Mutating a nanobody against an AIG2-like domain protein

The target is a gamma-glutamylcyclotransferase AIG2-like domain-containing protein from Gammaproteobacteria.

Target sequence: MIYLRYLLLGTTGTTLAVFGYLWLTLLSPFTYHPPEGLPTIKSGEHQVFVYGTLRYPLVRWLVYGRTGNPEPATLEGYRRKALDLATAPKGKVEGLLLRVSAKELARLDRYERLGIRYERTRETLSNGQQVWAYRRL

Starting nanobody, numbered sequentially along the chain: QWQLVESGGGLVQAGGSLRLSCTASGFKEEYYTYGWYRQTAGNEREWVAFIKYDGNTQYADSVKGRFTISRDNAKNTVYLQMNSLKPEDTAVYYCAAFNPYPPYADHWGQGTPVTVSS

Predicted starting complex, target first:
Amino acid sequence: MIYLRYLLLGTTGTTLAVFGYLWLTLLSPFTYHPPEGLPTIKSGEHQVFVYGTLRYPLVRWLVYGRTGNPEPATLEGYRRKALDLATAPKGKVEGLLLRVSAKELARLDRYERLGIRYERTRETLSNGQQVWAYRRL
Amino acid sequence: QWQLVESGGGLVQAGGSLRLSCTASGFKEEYYTYGWYRQTAGNEREWVAFIKYDGNTQYADSVKGRFTISRDNAKNTVYLQMNSLKPEDTAVYYCAAFNPYPPYADHWGQGTPVTVSS
């Protein structure tokens, strides 16, 4: 009985520590200090092509509070290189197209550590649609 | 003072060719992505082609094999060579320039009409 109680407390404590660490490092505004000169996010809907961790519904839910129902999309002129895009003139990257609000885009920028770890660029999908994408700095 | 000026539009018979030009003035940003779009009355603008600063080109399925986009950075000019023209290619053609980096400036030309007669 004592060992089961210690196991439950240890498992619960470890779980809370993992979520706390993830929140502080990935999601929390307290650990992201955006560089000066980043442009203001315009109001309205934004389209974001994602090819890494944001393809997983749990990650989207943790980042901006909903999983959505994103559609498949293809970005030409690149190949996927780990969690980044490498220029490849005949390459294609399969991913998802997110439709997000300006507030949700701000949360994505924080998650990607915009201006520190990633840059956000304008990209054209295979169907000519103008979208945001995150690329490693 | 930024401007994009299209030229080369006009009337052509089906099966003919036209070469559209788009000259940028007031900037020399070679890293911009340039694109051609077209619009028919009552419809949204349709993407035709783009060219990136690294030479990457992409085409809409409706124009692949018939249209070729190219750029001359020394003249700040982008070209759209349109071959084997069809009546359904009739539209107002717009040149656009997109800054992929902050501040993400977009520039659009005023358009050049192209009419393809049967």
């Amino acid at each position: 009985m004592i060992y089961l109680r210690y196991l439950l407390l240890g498992t619960t404590g470890t779980t809370l520590a993992v979520f706390g660490y993830l929140w502080l490092t990935l999601l929390s505004p307290f650990t992201y200090h955006p560089p000066e000169g980043l442009p203001t996010i315009k109001s309205g809907e934004h389209q974001v092509f994602v090819y890494g961790t944001l393809r997983y519904p749990l990650v989207r839910w943790l980042v901006y509070g909903r999983t959505g129902n994103p559609e498949p999309a293809t970005l030409e002129g690149y190949r996927r290189k780990a969690l980044d895009l490498a220029t490849a003139p005949k390459g294609k990257v399969e991913g998802l197209l997110l439709r997000v609000s300006a507030k949700e885009l701000a949360r994505l920028d924080r998650y990607e550590r915009l201006g520190i770890r990633y840059e956000r660029t304008r990209e054209t999908l295979s169907n000519g649609q103008q979208v945001w994408a995150y690329r490693r700095l | 003072q930024w401007q994009l000026v299209e030229s080369g539009g006009g009337l052509v018979q089906a099966g003919g060719s036209l070469r559209l030009s788009c000259t940028a003035s007031g900037f020399k940003e070679e890293y911009y992505t340039y694109g051609w779009y077209r619009q028919t009355a009552g419809n949204e603008r349709e993407w035709v082609a783009f060219i990136k600063y690294d030479g990457n080109t992409q085409y809409a399925d409706s124009v692949k094999g018939r249209f070729t986009i190219s750029r001359d950075n020394a003249k700040n000019t982008v070209y759209l060579q349109m071959n084997s023209l069809k009546p359904e290619d009739t539209a107002v053609y717009y040149c656009a320039a997109f800054n992929p980096y902050p501040p993400y400036a977009d520039h659009w030309g005023q358009g050049t009409p192209v009419t393809v007669s049967s």

All structures and outcomes described here are computed predictions, with nothing measured in the laboratory.

Step 1. The starting binder has no reliably modelled placement, so its contacts are unknown. What happens with K52R in CDR2 and P100K in CDR3?

Result: The pair is predicted to be beneficial and is carried forward. R52 hydrogen-bonds to the backbone of target E76 and G77 and rests against Y78. K100 forms a salt bridge with target E123, a hydrogen bond to Y78 and a backbone-to-backbone hydrogen bond with R122, despite the like charge of R135 nearby. Replacing proline frees a backbone NH, which may help pairing with this target strand, but neither mutation can be credited alone.

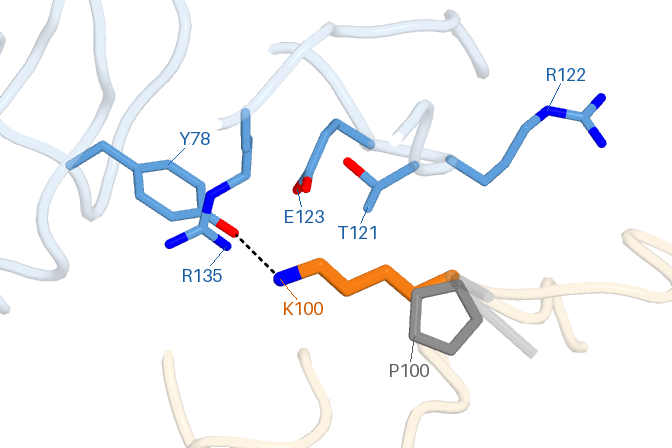
P100K near target Y78, R122 and E123, with the old side chain gray, the new one orange and target residues blue. Dashes in these pictures mark polar contacts in a single prediction; the text follows the consensus of the predictions, so the two can differ.

Step 2. Binder F98, in CDR3, lies against target Q130. What does F98R do?

Result: Computed binding goes down sharply, and the binder can no longer be placed reliably. Arginine probably brings a charge that is hard to satisfy where the nonpolar ring sat.

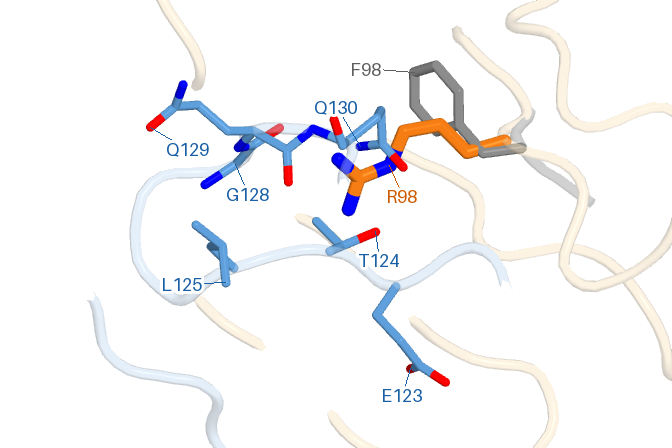
F98R laid onto the earlier pose, near target T124, G128 and Q130.

Step 3. In the binder's CDR3, F98 touches target Q130 and D106 forms a salt bridge with target R122. How does F98G with D106E fare?

Result: The modelled interaction gets much weaker, with no dependable bound arrangement. Glycine removes the ring and loosens the backbone, while glutamate keeps the charge but holds it farther out. Either could be responsible.

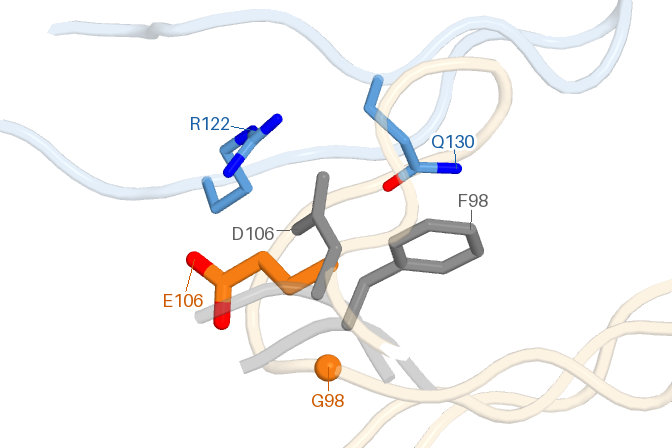
F98G and D106E laid onto the earlier pose, with target R122 and Q130.

Step 4. Binder Y104, in CDR3, lies against target P39 and W132 and hydrogen-bonds with R120 and R122. What if Y104D accompanies F98R, which replaces the ring beside target Q130?

Result: The combination is predicted to be strongly deleterious and leaves the binder's placement uncertain. F98R does this by itself, so little can be learned about Y104D.

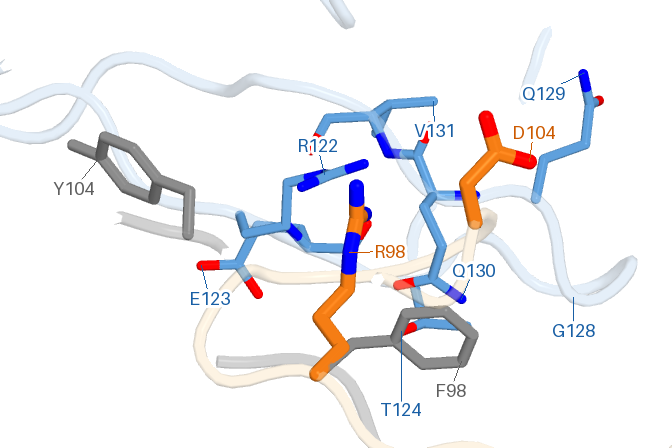
Y104D and F98R laid onto the earlier pose, near target R122, Q130 and V131.

Step 5. Binder R52 bonds to the backbone of target E76 and G77, and binder F98 meets target Q130. What follows from R52Y and F98W?

Result: Computed binding falls steeply, and no trustworthy complex emerges. Tyrosine may fail to reproduce arginine's hydrogen bonds, or tryptophan may be too bulky for its site.

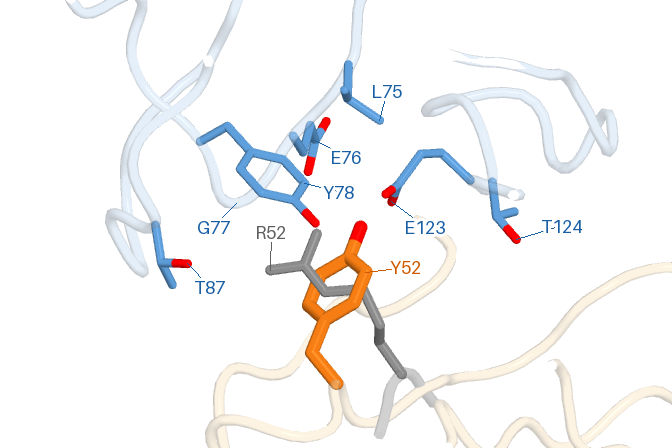
R52Y beside target E76, G77 and Y78.

Step 6. Binder F50 in CDR2 touches target T124, Y101 in CDR3 contacts target E119 and T121, and Y104 lies against target P39 and W132. What is the effect of F50M, Y101D and Y104A together?

Result: The modelled interaction becomes far weaker, without a reliable pose. The lost aromatic surface is a plausible cause, as is placing an aspartate near the acidic target E119.

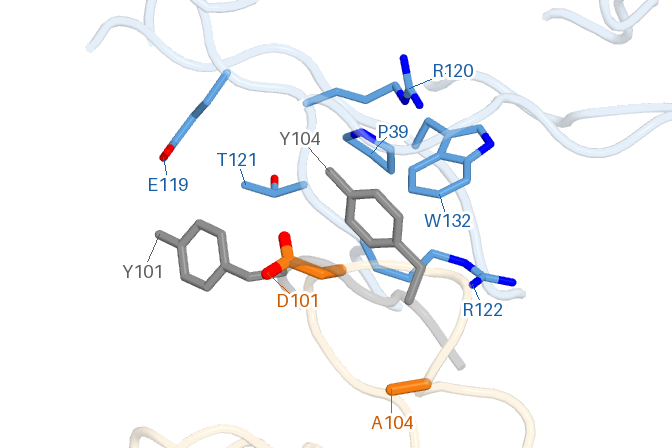
Y104A and Y101D laid onto the earlier pose, with target P39, E119, T121 and W132.

Step 7. Binder D54, in CDR2, only grazes target T87, whereas binder D106 pairs with target R122. How do D54E and D106N change things?

Result: They are predicted to be highly deleterious, leaving no well-defined placement. Neutral asparagine cannot keep the salt bridge, which is a likely cost, although the longer side chain at 54 may contribute.

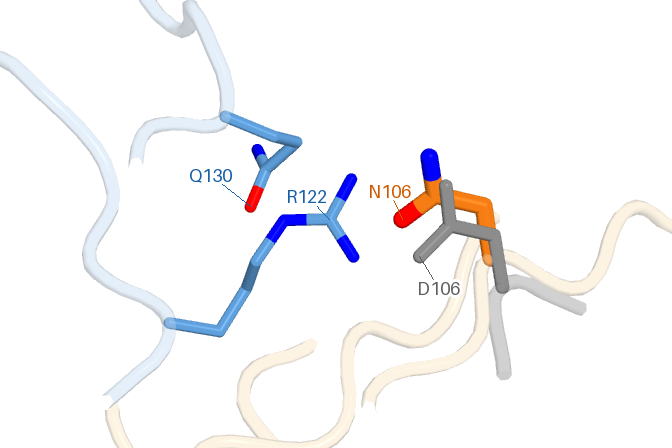
D106N laid onto the earlier pose, beside target R122 and Q130.

Step 8. The best design so far is still that of step 1, whose CDR3 residue P102 rests on target P39. What does P102S do?

Result: Computed binding goes up greatly, and the mutation is kept. S102 only brushes target P39, R122 and W132, but the pose shifts. Binder F50 gains packing against target G128 and Q130, and binder Y53 gains a hydrogen bond to target E123, while some contacts of binder Y37, W47 and R52 are lost. Removing proline's constraint probably lets CDR3 settle in a way that suits the wider interface.

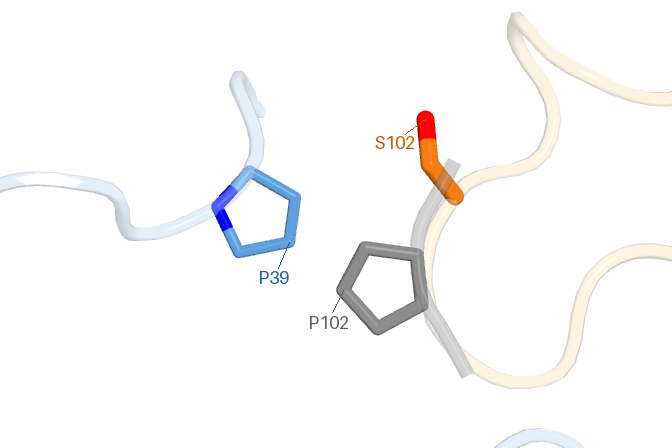
P102S beside target P39.

Step 9. Binder R52 now bonds to the backbone of target E76 and lies against Y78, while binder F98 still meets target Q130. What comes of R52Y with F98S?

Result: The modelled interaction weakens severely, and the pose becomes unreliable. Small, polar serine may leave a gap at 98. As in step 5, however, R52Y comes with a change at 98, so its own effect is unknown.

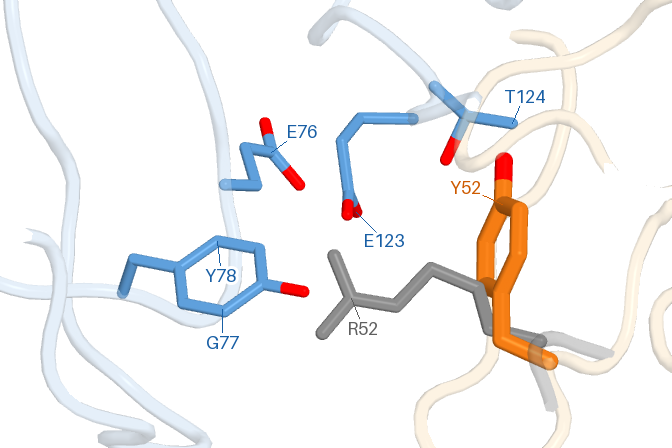
R52Y laid onto the earlier pose, near target E76, G77 and Y78.

Step 10. Binder Y53, in CDR2, hydrogen-bonds to target Y78, E123 and R135. How does Y53I fare?

Result: Computed binding goes down a long way. I53 makes no lasting target contact. Binder R52 gains a salt bridge with target E123 but loses its bond to the E76 backbone, and binder Q58 loses its bond to target T124. Isoleucine presumably lacks the reach and the hydroxyl needed for this polar patch.

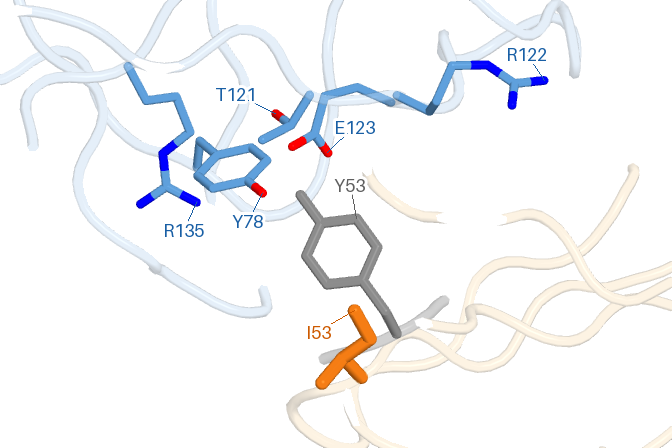
Y53I with target Y78, E123 and R135.

Step 11. Binder D54 lightly touches target Y78 and T87, and binder Y104 now rests on target T40 and K42. What happens with D54Y and Y104D?

Result: The pair is predicted to be deleterious. Y54 bonds to the backbone of target E76 and packs against Y78 and T87, and D104 forms a salt bridge with target K42. Elsewhere, binder Q58 loses its hydrogen bonds to target T124 and L125. Attractive local contacts may therefore come at a greater cost to the surrounding fit.

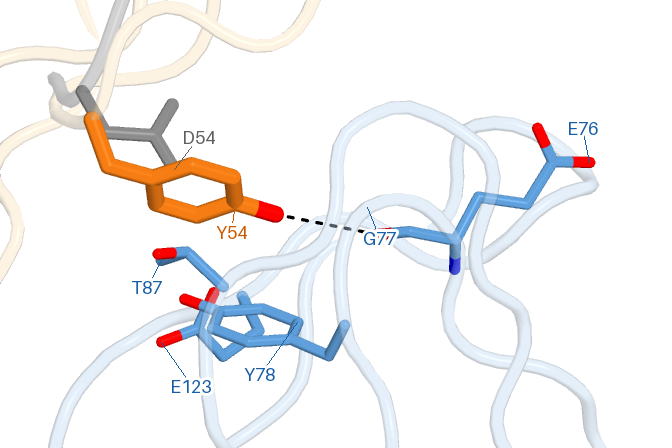
D54Y near target E76, Y78 and T87.

Step 12. Binder Q58, in CDR2, hydrogen-bonds to target T124 and the L125 backbone. Binder K100 lies along target T121 and pairs with the R122 backbone. What do Q58S and K100N do?

Result: The modelled interaction gets much weaker, and no dependable placement remains. Both side chains become shorter, so they may no longer cover the target strand, but their effects cannot be separated.

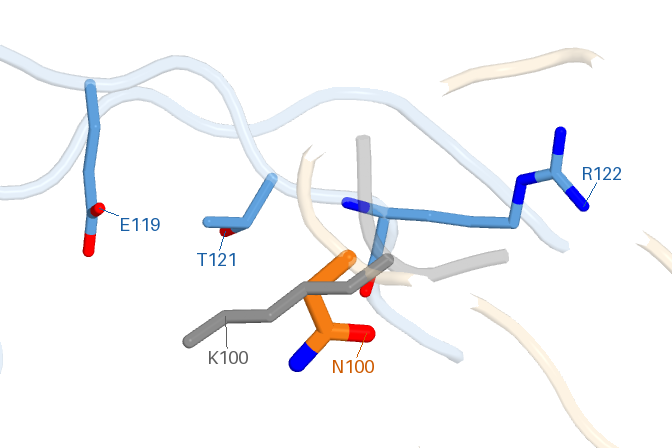
K100N beside target E119, T121 and R122.

Step 13. With binder F98 still against target Q130, what is the effect of F98M?

Result: The mutation is predicted to be about neutral and is not carried forward. M98 keeps the contact with target Q130, while some contacts are traded elsewhere. An aromatic ring thus seems dispensable here if a nonpolar side chain of similar size replaces it.

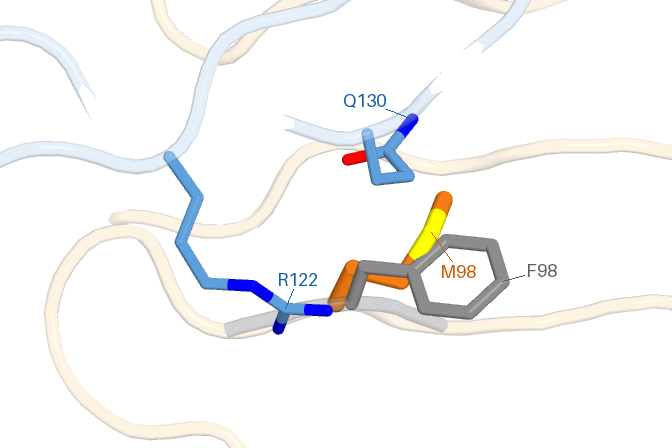
F98M with target R122 and Q130.

Step 14. Binder N99, in CDR3, hydrogen-bonds through its backbone to target R122. What follows from N99F?

Result: Computed binding drops heavily, with the binder's position left uncertain. The contacts do not explain this, since phenylalanine has the same backbone groups. Asparagine may support a loop shape that a bulky ring disturbs.

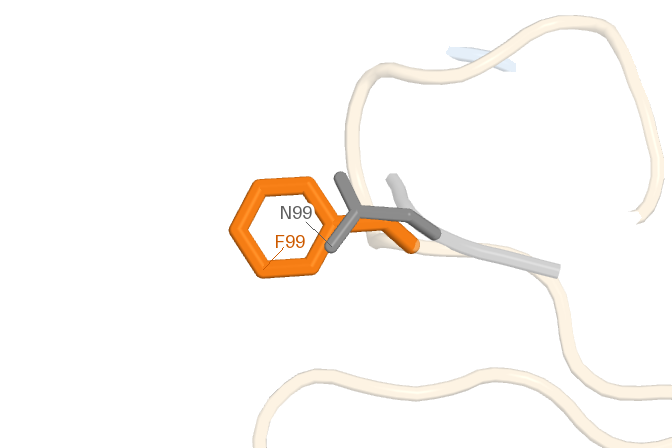
N99F laid onto the earlier pose, with no target residue near enough to draw.

Step 15. In the binder's CDR2, N56 skims target G77 and P89, and Q58 hydrogen-bonds to target T124 and L125. How does N56I with Q58L fare?

Result: The modelled interaction gets stronger, making this the best design so far. I56 packs against target G77, T87 and P89, and L58 against target E76 and T124. Nonpolar side chains probably suit the carbon-rich parts of these residues and cost less to remove from water than amides do. The gain belongs to the pair.

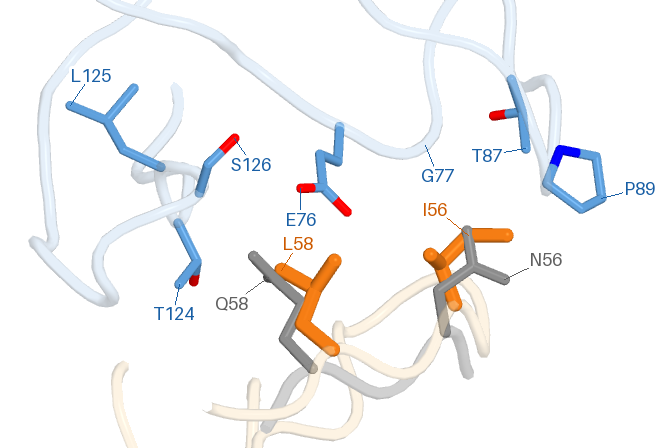
Q58L and N56I among target E76, G77, T87, P89 and T124.

Step 16. In CDR3, binder P103 touches target K42, R122 and W132, binder Y104 touches target K42, and binder A105 has no persistent contact. What do P103F, Y104D and A105E do?

Result: Computed binding is essentially unchanged, so the step 15 design stays. F103 spreads over target R122, Q130, V131 and W132, D104 rests against target K42, and E105 finds no steady partner. Binder N99 loses its backbone bond to target R122, so gains and losses may cancel.

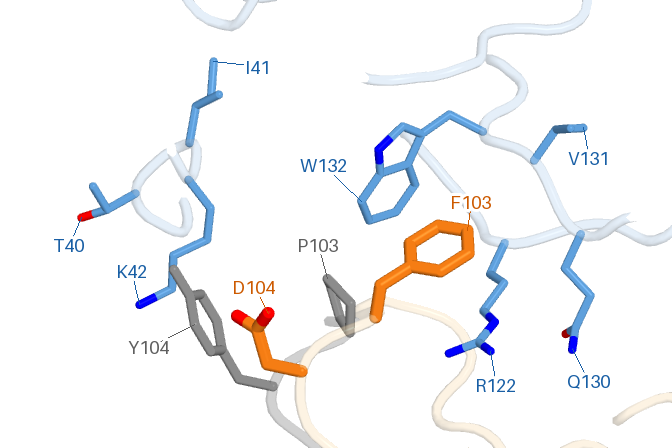
P103F and Y104D near target K42, R122, Q130 and W132.

Step 17. Binder D54 now hydrogen-bonds to target T87, and binder Y104 lies against target K42. What comes of D54S with Y104D?

Result: These mutations are predicted to be deleterious. D104 forms a salt bridge with target K42, but S54 has no stable contact, and binder Y53 loses its bond to target Y78. A loosened CDR2 may outweigh the new charge pair.

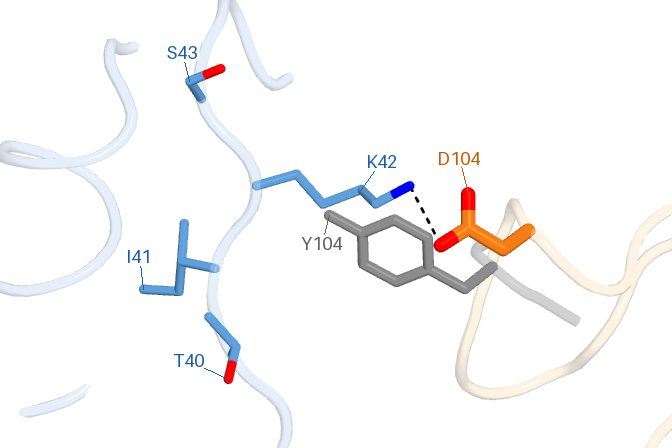
Y104D beside target T40, I41, K42 and S43.

Step 18. Binder T33, in CDR1, just reaches target T124. Binder P103 contacts target K42, R122 and W132, and binder Y104 contacts target K42. What happens with T33E, P103F and Y104D?

Result: Computed binding goes up, and all three are kept. F103 again covers target R122, Q130, V131 and W132, D104 lies against target K42, and E33 grazes target R122. Binder F98 and S102 gain contacts with target R122, while binder Y53 loses its bonds to target Y78 and E123. This variant differs from step 16 only in having T33E instead of A105E. Glutamate at 33 may complement target R122, or glutamate at 105 may have masked a gain; the contacts do not settle which.

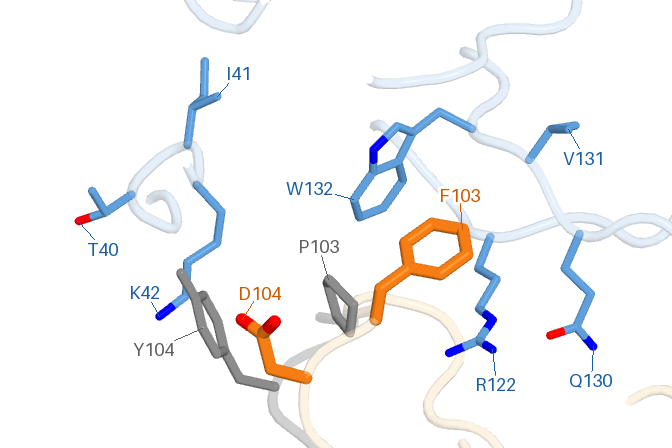
P103F and Y104D with target K42, R122, V131 and W132.

The step 18 design is the best overall, with a confidently modelled interface and far stronger predicted binding than the start. It carries T33E, K52R, N56I, Q58L, P100K, P102S, P103F and Y104D.

Final sequence: QWQLVESGGGLVQAGGSLRLSCTASGFKEEYYEYGWYRQTAGNEREWVAFIRYDGITLYADSVKGRFTISRDNAKNTVYLQMNSLKPEDTAVYYCAAFNKYSFDADHWGQGTPVTVSS

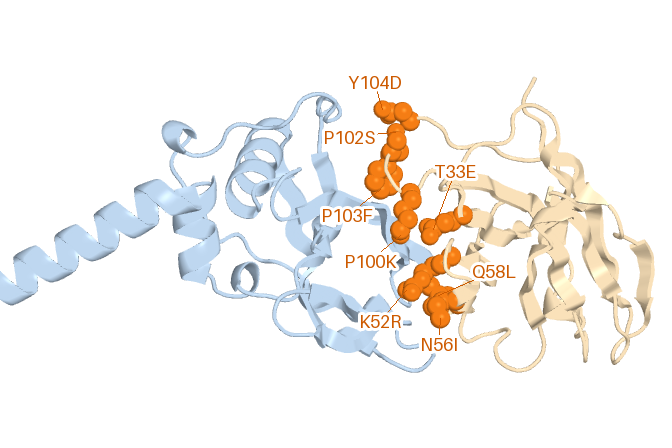
The final complex, with the target pale blue, the binder pale orange and side chains that differ from the start as orange spheres.

The predictions favor a binder whose CDR3 follows the target strand from E119 to T124 and surrounds R122. Binder K100 pairs with that strand's backbone and forms a salt bridge with target E123, Y101 covers target E119 and T121, and D106 supplies a negative partner for target R122. Binder position 98 suits phenylalanine or methionine, 99 favors asparagine over phenylalanine, and 102 favors serine over proline. Phenylalanine at 103 fits against target Q130 to W132, though its separate benefit is untested.

In CDR2, the predictions favor arginine at 52 for the backbone of target E76 and G77, tyrosine at 53, and aspartate at 54 for target T87. Nonpolar residues at 50, 56 and 58 cover target T124, T87 and P89. From the framework, W47 packs against target N127 and G128, and K64 pairs with target E76. Several of these preferences rest only on combined mutations or modelled contacts.

The clearest things to avoid are F98R, N99F and Y53I, each predicted to be strongly deleterious alone. Combinations that strip several aromatic side chains, remove the charge at 106, or shorten both 58 and 100 also fare badly. A salt bridge to target K42 is not enough to raise computed binding when CDR2 contacts are lost along with it.